Designing a minibinder against a DUF488 family protein

The target is a DUF488 family protein from the Terrabacteria group.

Target sequence: MHEITIGRIWDTSPSPLVFRVLVDRLWPRGIAKVRAPWDEWIKDAAPSTELRQWYGHNPERFPVFRDRYWQELTAREHQEPLNQLVRRAETQPLMLLTATKETEWSHLPILRDFLREIGHDHRN

Starting binder sequence: NNEEEDEEVFEEILLLAEQHRSELSEEEFDYVYRRIRRLFLEDEGEGEVDEFFDETYPRALEEFRSQ

Co-folded model of the target and the binder:
């Protein structure tokens, strides 16, 4: 499995060497689809609407958010949004993208860690 | 065409505005909701919808009250 990195949609540039995926449920502000700086939008890998609204990017809630999001990912482990991400990471370096201002309090570190775990198990 | 994606965002903005309903008159609520929707489409900037809402809500409310 190739490297999996995380970033914000405003801090990255297109590259043929890295497959870039937006993993937010809602489309970002001010970006037309034809100008989107990512290769694919996989919104169904993002946290559920209920979980996202409860979390509200509140760092005090991050430990609970992490556990609940991990449970959501585990329930979907063998379904197309996650299978698609694993296949992309097996083909080339993958960059997960978000519109969130601070990636460390976003869902991306959790999703990255999850993908690394299931990708490791796949190779066993 | 972003129409379906914009509808999802508008639903989120509505839910966020609903959290403030007890603070607002019906006219204030309608103005704030419509104003923030418009700003979301017109502005370029960072942040997800809830982060954007938190930054723009006080301004939108002040605009209405100062008219």
């Amino acid at each position: 499995m190739h490297e999996i990195t995380i970033g914000r949609i405003w801090d990255t540039s297109p590259s043929p060497l890295v497959f870039r995926v937006l993993v937010d449920r809602l489309w970002p502000r001010g970006i037309a689809k034809v100008r989107a700086p990512w290769d694919e939008w996989i919104k169904d890998a993002a946290p559920s609407t209920e979980l996202r609204q409860w979390y509200g990017h509140n760092p005090e809630r991050f430990p609970v958010f992490r556990d609940r999001y991990w449970q959501e990912l585990t329930a979907r482990e063998h379904q197309e949004p996650l299978n698609q991400l694993v296949r992309r990471a097996e083909t080339q370096p993958l960059m997960l993208l978000t519109a969130t201002k601070e990636t460390e309090w976003s869902h991306l570190p959790i999703l990255r860690d999850f993908l690394r775990e299931i990708g490791h198990d796949h190779r066993n | 065409n972003n129409e379906e994606e914009d509808e999802e965002v508008f639903e989120e903005i509505l839910l966020l505005a609903e959290q403030h309903r007890s603070e607002l008159s019906e006219e204030e609520f309608d103005y704030v909701y419509r104003r923030i929707r418009r700003l979301f489409l017109e502005d370029e900037g960072e942040g997800e919808v809830d982060e954007f809402f938190d930054e723009t809500y006080p301004r939108a409310l002040e605009e209405f009250r100062s008219q």

All structures and binding effects described here are computed predictions, and none has been measured.

1. The first variant combines N1Q and E51Y, and it is predicted to bind far worse than its parent, the starting design. In the parent, binder Asn1 only grazes target Lys33, while Glu51 in helix 3 rests against target Thr100 and Lys101 and hydrogen-bonds to the Lys101 backbone. The variant has no reliable bound model, so contacts cannot show which edit is responsible. Neither is kept.

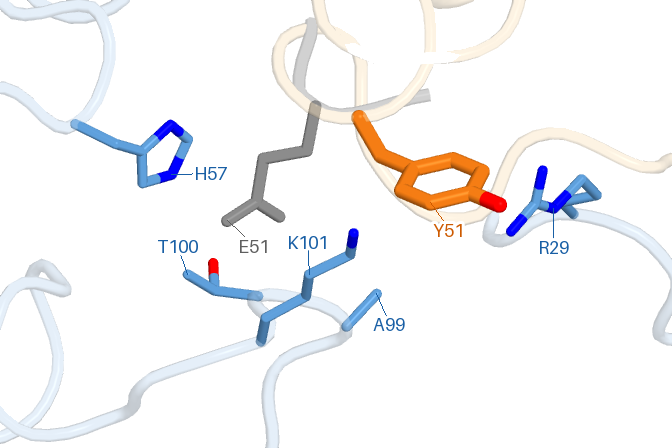
E51Y overlaid on the parent's pose near target Thr100 and Lys101, with the old side chain gray, the new one orange and target residues blue. Only one of the repeated predictions is pictured each time, with dashes for its possible hydrogen bonds; the text goes by what most predictions agree on, which may be fewer bonds.

2. G47Q, in the loop between binder helices 2 and 3, is expected to reduce affinity sharply. Gly47 forms a backbone hydrogen bond with target Ala99, and with glutamine there the binder cannot be placed with confidence. This close approach may depend on glycine's small size or its unusual backbone freedom.

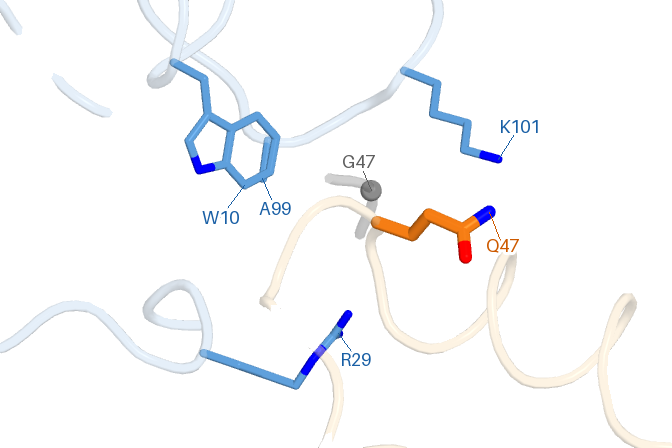
G47Q with target Trp10, Arg29, Ala99 and Lys101.

3. With E51H alone, the binder is predicted to bind much worse. No dependable pose emerges to show what becomes of the contacts with target Thr100 and Lys101. A largely neutral ring may be a poor substitute for a carboxylate beside that lysine. The starting design remains the parent.

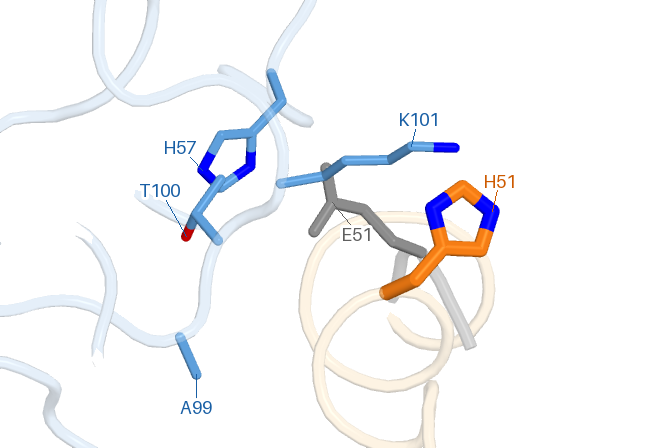
E51H beside target His57, Ala99, Thr100 and Lys101.

4. The loop edit D43A leaves predicted affinity about the same. Binder Asp43 only brushes target Arg29 and Gly30. Ala43 makes a backbone hydrogen bond to Arg29 while binder Glu46 loses one, and binder Glu48 comes to lie against target Asp24. These changes may roughly cancel, and the edit is not retained.

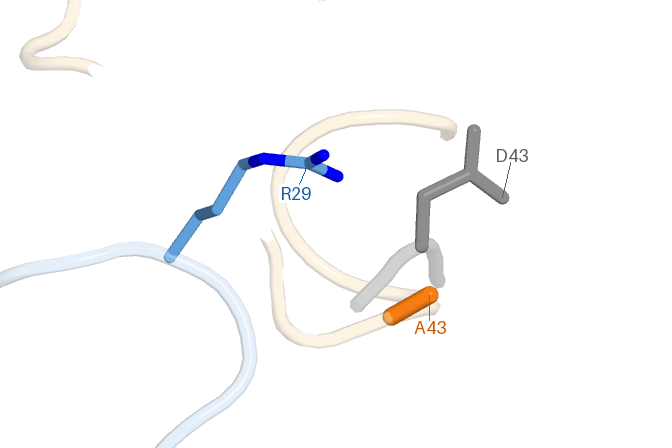
D43A next to target Arg29.

5. L15Y, in helix 1, is expected to enhance affinity. Leucine scarcely reaches target Gln53, whereas the longer tyrosine settles against it, plausibly offering a broad surface that tolerates a polar neighbor. Binder Glu8 also gains a salt bridge to target Arg25 and contact with Leu26, although binder Gly45 loses its backbone hydrogen bond to target Arg29. This variant becomes the parent.

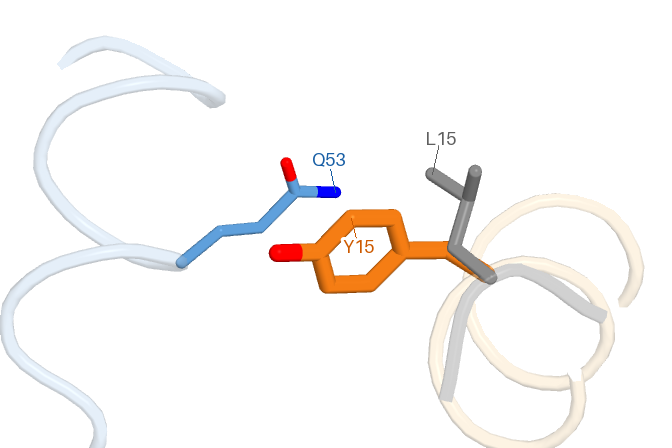
L15Y with target Gln53.

6. E51D is predicted to bind worse than the new parent. Binder Glu51 lies against target His57, Thr100 and Lys101 and bonds to the Lys101 backbone. Aspartate, one methylene shorter, exchanges all this for a salt bridge to Lys101. Binder Asp43 and Glu55 gain salt bridges to target Arg29, but binder Glu8 loses its new contacts and binder Asn2 loses a hydrogen bond to target Ile31. In this parent, the gains apparently fail to cover the losses.

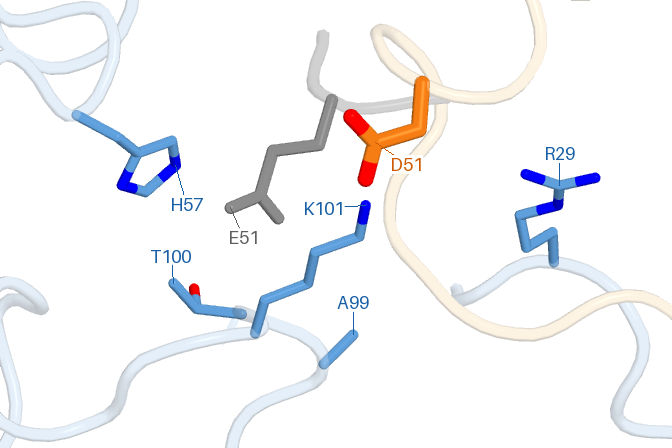
E51D among target Arg29, His57, Thr100 and Lys101.

7. Pairing E8V with E51H is expected to reduce affinity greatly, and no trustworthy complex results. Valine cannot form the salt bridges that Glu8, in binder helix 1, makes with target Arg25 and Lys43. However, E51H is already damaging alone in variant 3, so this pair says little about valine itself.

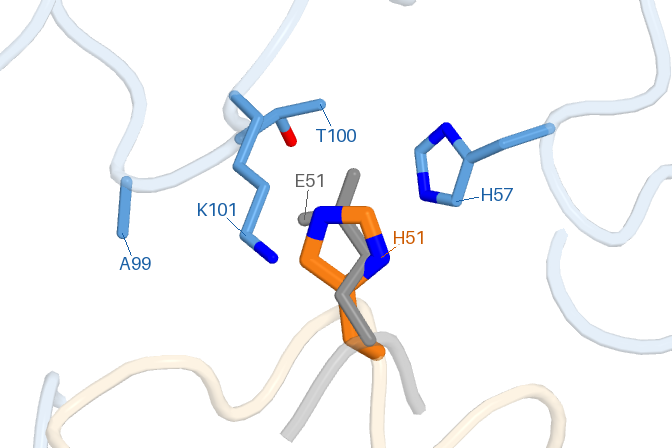
E51H near target His57, Ala99, Thr100 and Lys101.

8. The variant carrying E12Y and E44Q is predicted to bind worse. In helix 1, Glu12 forms a salt bridge with target Arg52 and a hydrogen bond with Gln53. Tyrosine lies against both residues and target Leu26 but makes neither bond. In the loop, Gln44 gives up the contact with target Gly30. Binder Glu8, Glu48 and Asp50 also lose polar contacts. Weaker polar pairing is a reasonable explanation, though the two edits cannot be separated.

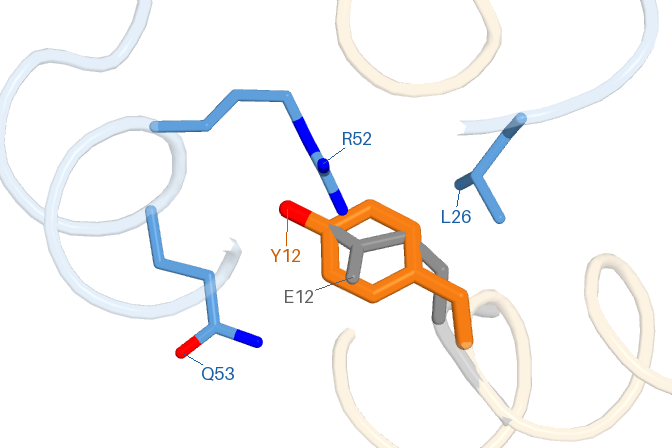
E12Y with target Leu26, Arg52 and Gln53.

9. F40W, in helix 2, has essentially no effect on predicted affinity. Phenylalanine rests on target Arg29, and the larger indole reaches Pro28 as well. Binder Glu8 meanwhile loses its salt bridge to target Arg25, which may offset the added surface. The parent keeps Phe40.

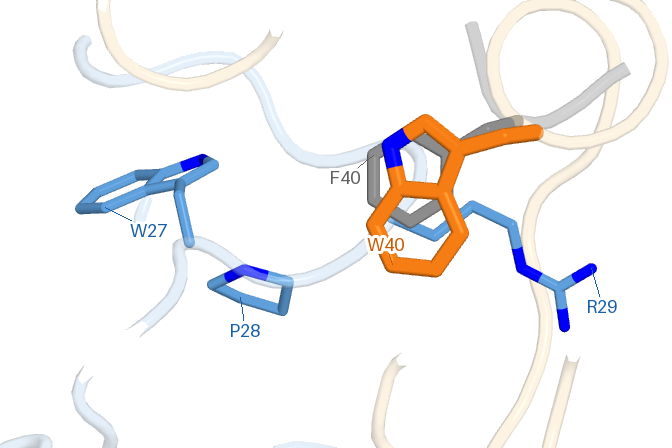
F40W beside target Trp27, Pro28 and Arg29.

10. Together, N1E and E48N are expected to reduce affinity. Binder position 1 makes no lasting contact before or after. Loop residue Glu48 sits near the like charge of target Asp24, yet hydrogen-bonds to target His57 and Thr100. Asparagine removes that repulsion, keeps the His57 bond and adds a backbone bond to target Ala99, but loses the Thr100 bond and some packing. Binder Val49 also leaves target Leu26. Relieving the repulsion may cost more than it returns, although N1E could contribute.

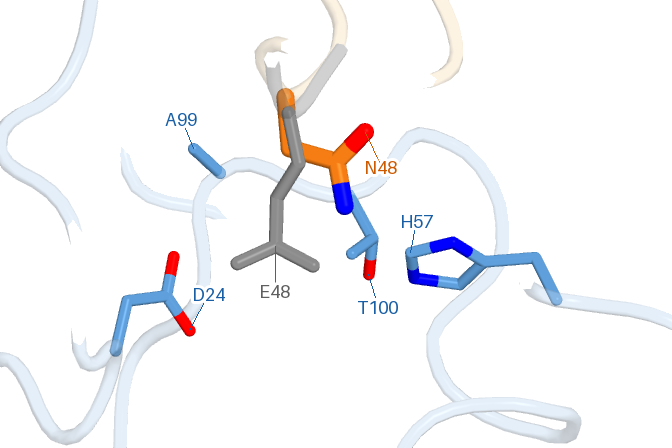
E48N with target Asp24, His57, Ala99 and Thr100.

11. E46W gives a variant predicted to bind worse. In the binder loop, Glu46 forms a salt bridge with target Arg8 and leans on Trp10. Tryptophan touches both but cannot pair charges with the arginine, which suggests that charge is worth more than bulk here.

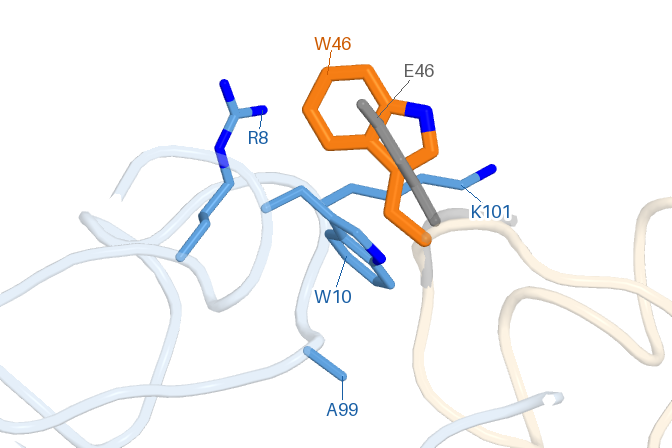
E46W near target Arg8 and Trp10.

12. A large drop in affinity is expected from E8K with G47K, and the variant has no convincing bound pose. Lys8 would face the positive charges of target Arg25 and Lys43, while Lys47 replaces the glycine that bonds to target Ala99. Either edit could be disruptive. The parent still carries only L15Y.

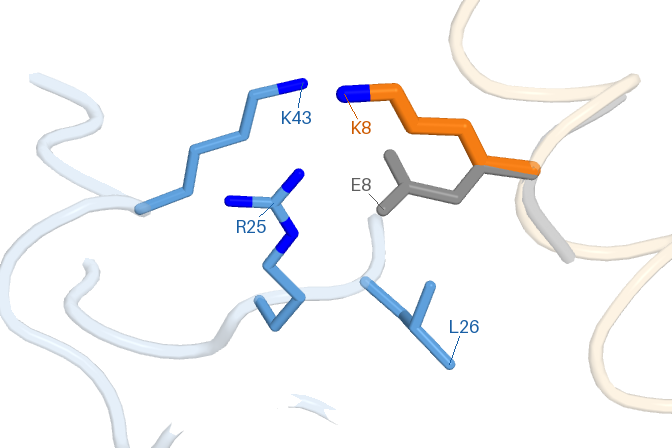
E8K overlaid on the parent's pose, with target Arg25, Leu26 and Lys43.

13. Combining F40W and E51D is expected to enhance affinity. Trp40 covers target Pro28 and Arg29, while Asp51 has only glancing contact with Arg29 and Lys101. Target Arg29 gains salt bridges from binder Asp43 and Glu55 and a backbone hydrogen bond from Gly47. Some contacts disappear, including the salt bridge from binder Glu46 to target Arg8. On this same parent, F40W alone is neutral and E51D alone is unfavorable, so the benefit belongs to the pair. One interpretation is that the shorter acid lets the binder gather around Arg29, an arrangement that pays only with the larger ring present. Both edits are carried forward.

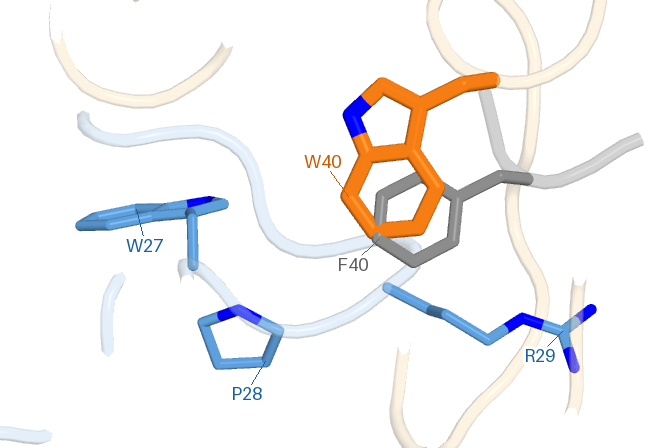
F40W with target Trp27, Pro28 and Arg29.

14. With E8D and F52L, the binder is predicted to bind better. Asp8 keeps the salt bridge to target Lys43 but not the one to Arg25, and Leu52 in helix 3 rests on target Arg29 as phenylalanine does. Binder Trp40 now reaches target Trp27, and binder Glu46 recovers its salt bridge with target Arg8. The gain may come from these indirect adjustments, and neither edit can be credited alone. This variant is the new parent.

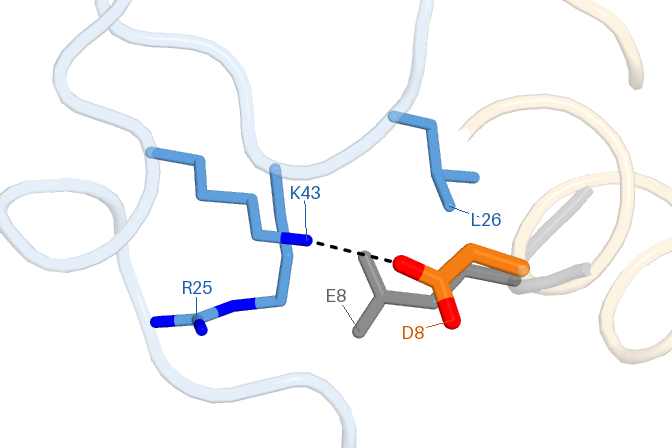
E8D beside target Arg25, Leu26 and Lys43.

15. L52V is predicted to bind far worse. Valine still touches target Arg29, but binder Glu46 and Gly47 lose their backbone hydrogen bonds to that residue, and binder Trp40 leaves target Trp27. The shorter, beta-branched side chain may support the surrounding interface less well than leucine or phenylalanine.

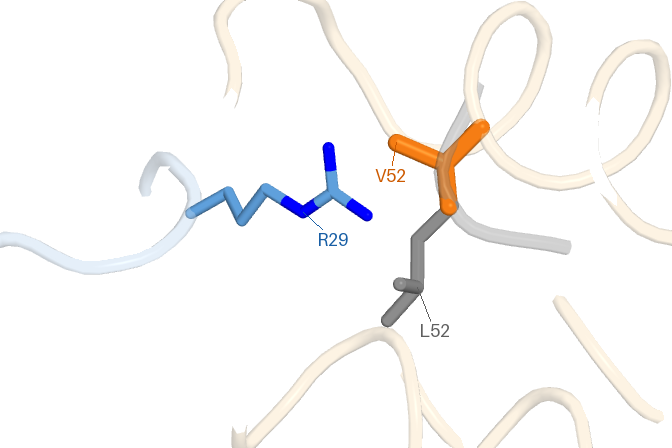
L52V next to target Arg29.

16. D43T is expected to reduce affinity severely. Binder Asp43 now lies against target Arg29 and forms a salt bridge with it, whereas threonine offers only a hydrogen bond. The same Trp40, Glu46 and Gly47 contacts are lost as in variant 15. Compare the neutral D43A: the acid seems to matter only once it is engaged with Arg29.

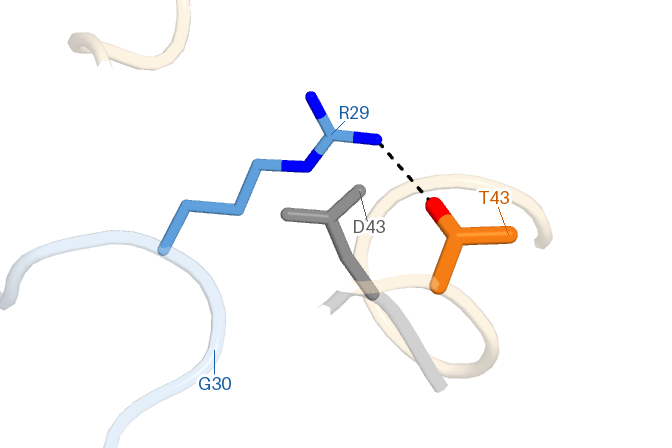
D43T with target Arg29 and Gly30.

17. The G47A variant is predicted to bind much worse. Alanine preserves the backbone hydrogen bond with target Arg29. Despite a few new contacts elsewhere, binder Glu48 loses its hydrogen bond to target His57 and binder Trp40 loses contact with target Trp27. Even a methyl group may be enough to distort this loop.

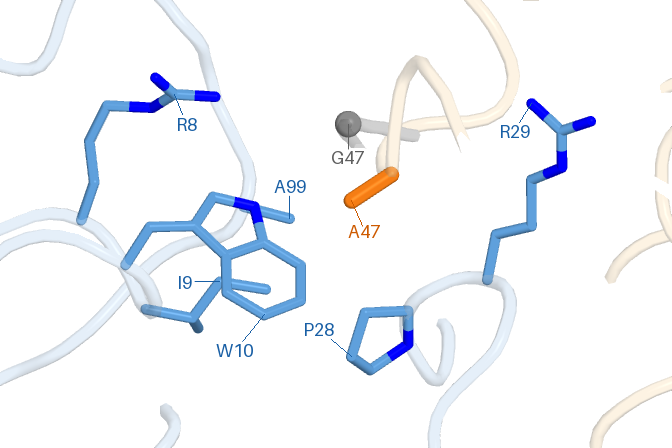
G47A among target Arg8, Trp10, Pro28, Arg29 and Ala99.

18. E5W, in helix 1, is expected to reduce affinity. Glu5 lies against target Trp27 and Trp41 while forming a salt bridge with Lys33. Tryptophan contacts all three but gives up the charge pair, and its added surface apparently does not compensate. The parent is unchanged.

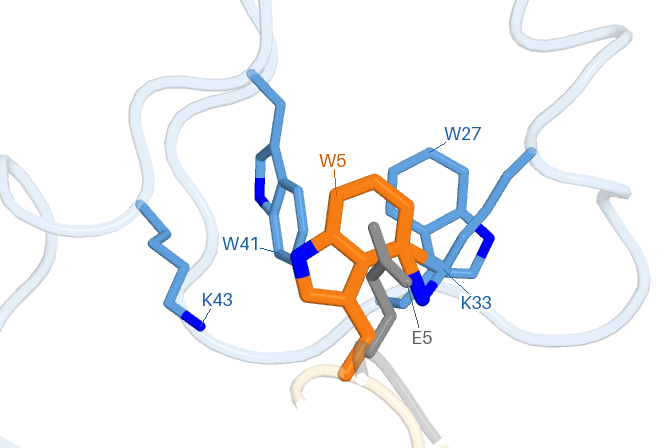
E5W with target Trp27, Lys33, Trp41 and Lys43.

The best design overall is variant 14, which carries E8D, L15Y, F40W, E51D and F52L and is predicted to bind far better than the starting design.

Final binder sequence: NNEEEDEDVFEEILYLAEQHRSELSEEEFDYVYRRIRRLWLEDEGEGEVDDLFDETYPRALEEFRSQ

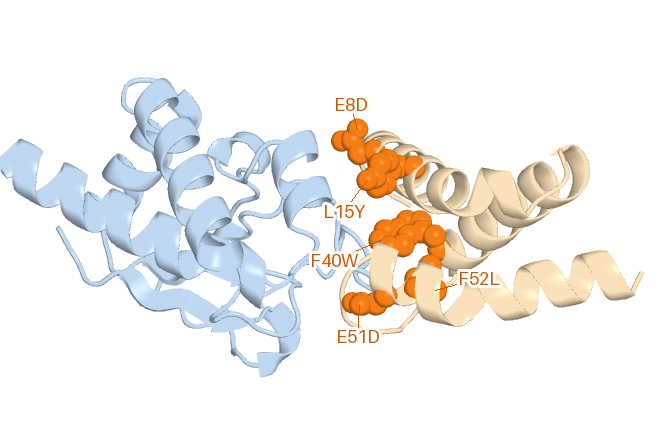
The final complex, with the target pale blue, the binder pale orange and the side chains that differ from the start as orange spheres.

The predictions favor a binder that surrounds target Arg29. In the best design, this means tryptophan at binder position 40 spanning target Trp27 to Arg29, acids at 43 and 55, glycine at 47 and leucine at 52. Tryptophan at 40 and aspartate at 51 are favored as a pair. Around this center, acids at binder positions 5, 8, 12 and 46 meet target Lys33, Lys43, Arg52 and Arg8, respectively. Binder Tyr15 adds packing against target Gln53, and binder Glu48 supplies hydrogen bonds to target His57 and Thr100.

The predictions argue against trading those salt bridges for aromatic bulk, adding a side chain at binder position 47 or placing a ring at 51. Once the contacts around target Arg29 are established, they also disfavor shortening binder Leu52 to valine or replacing Asp43 with neutral threonine.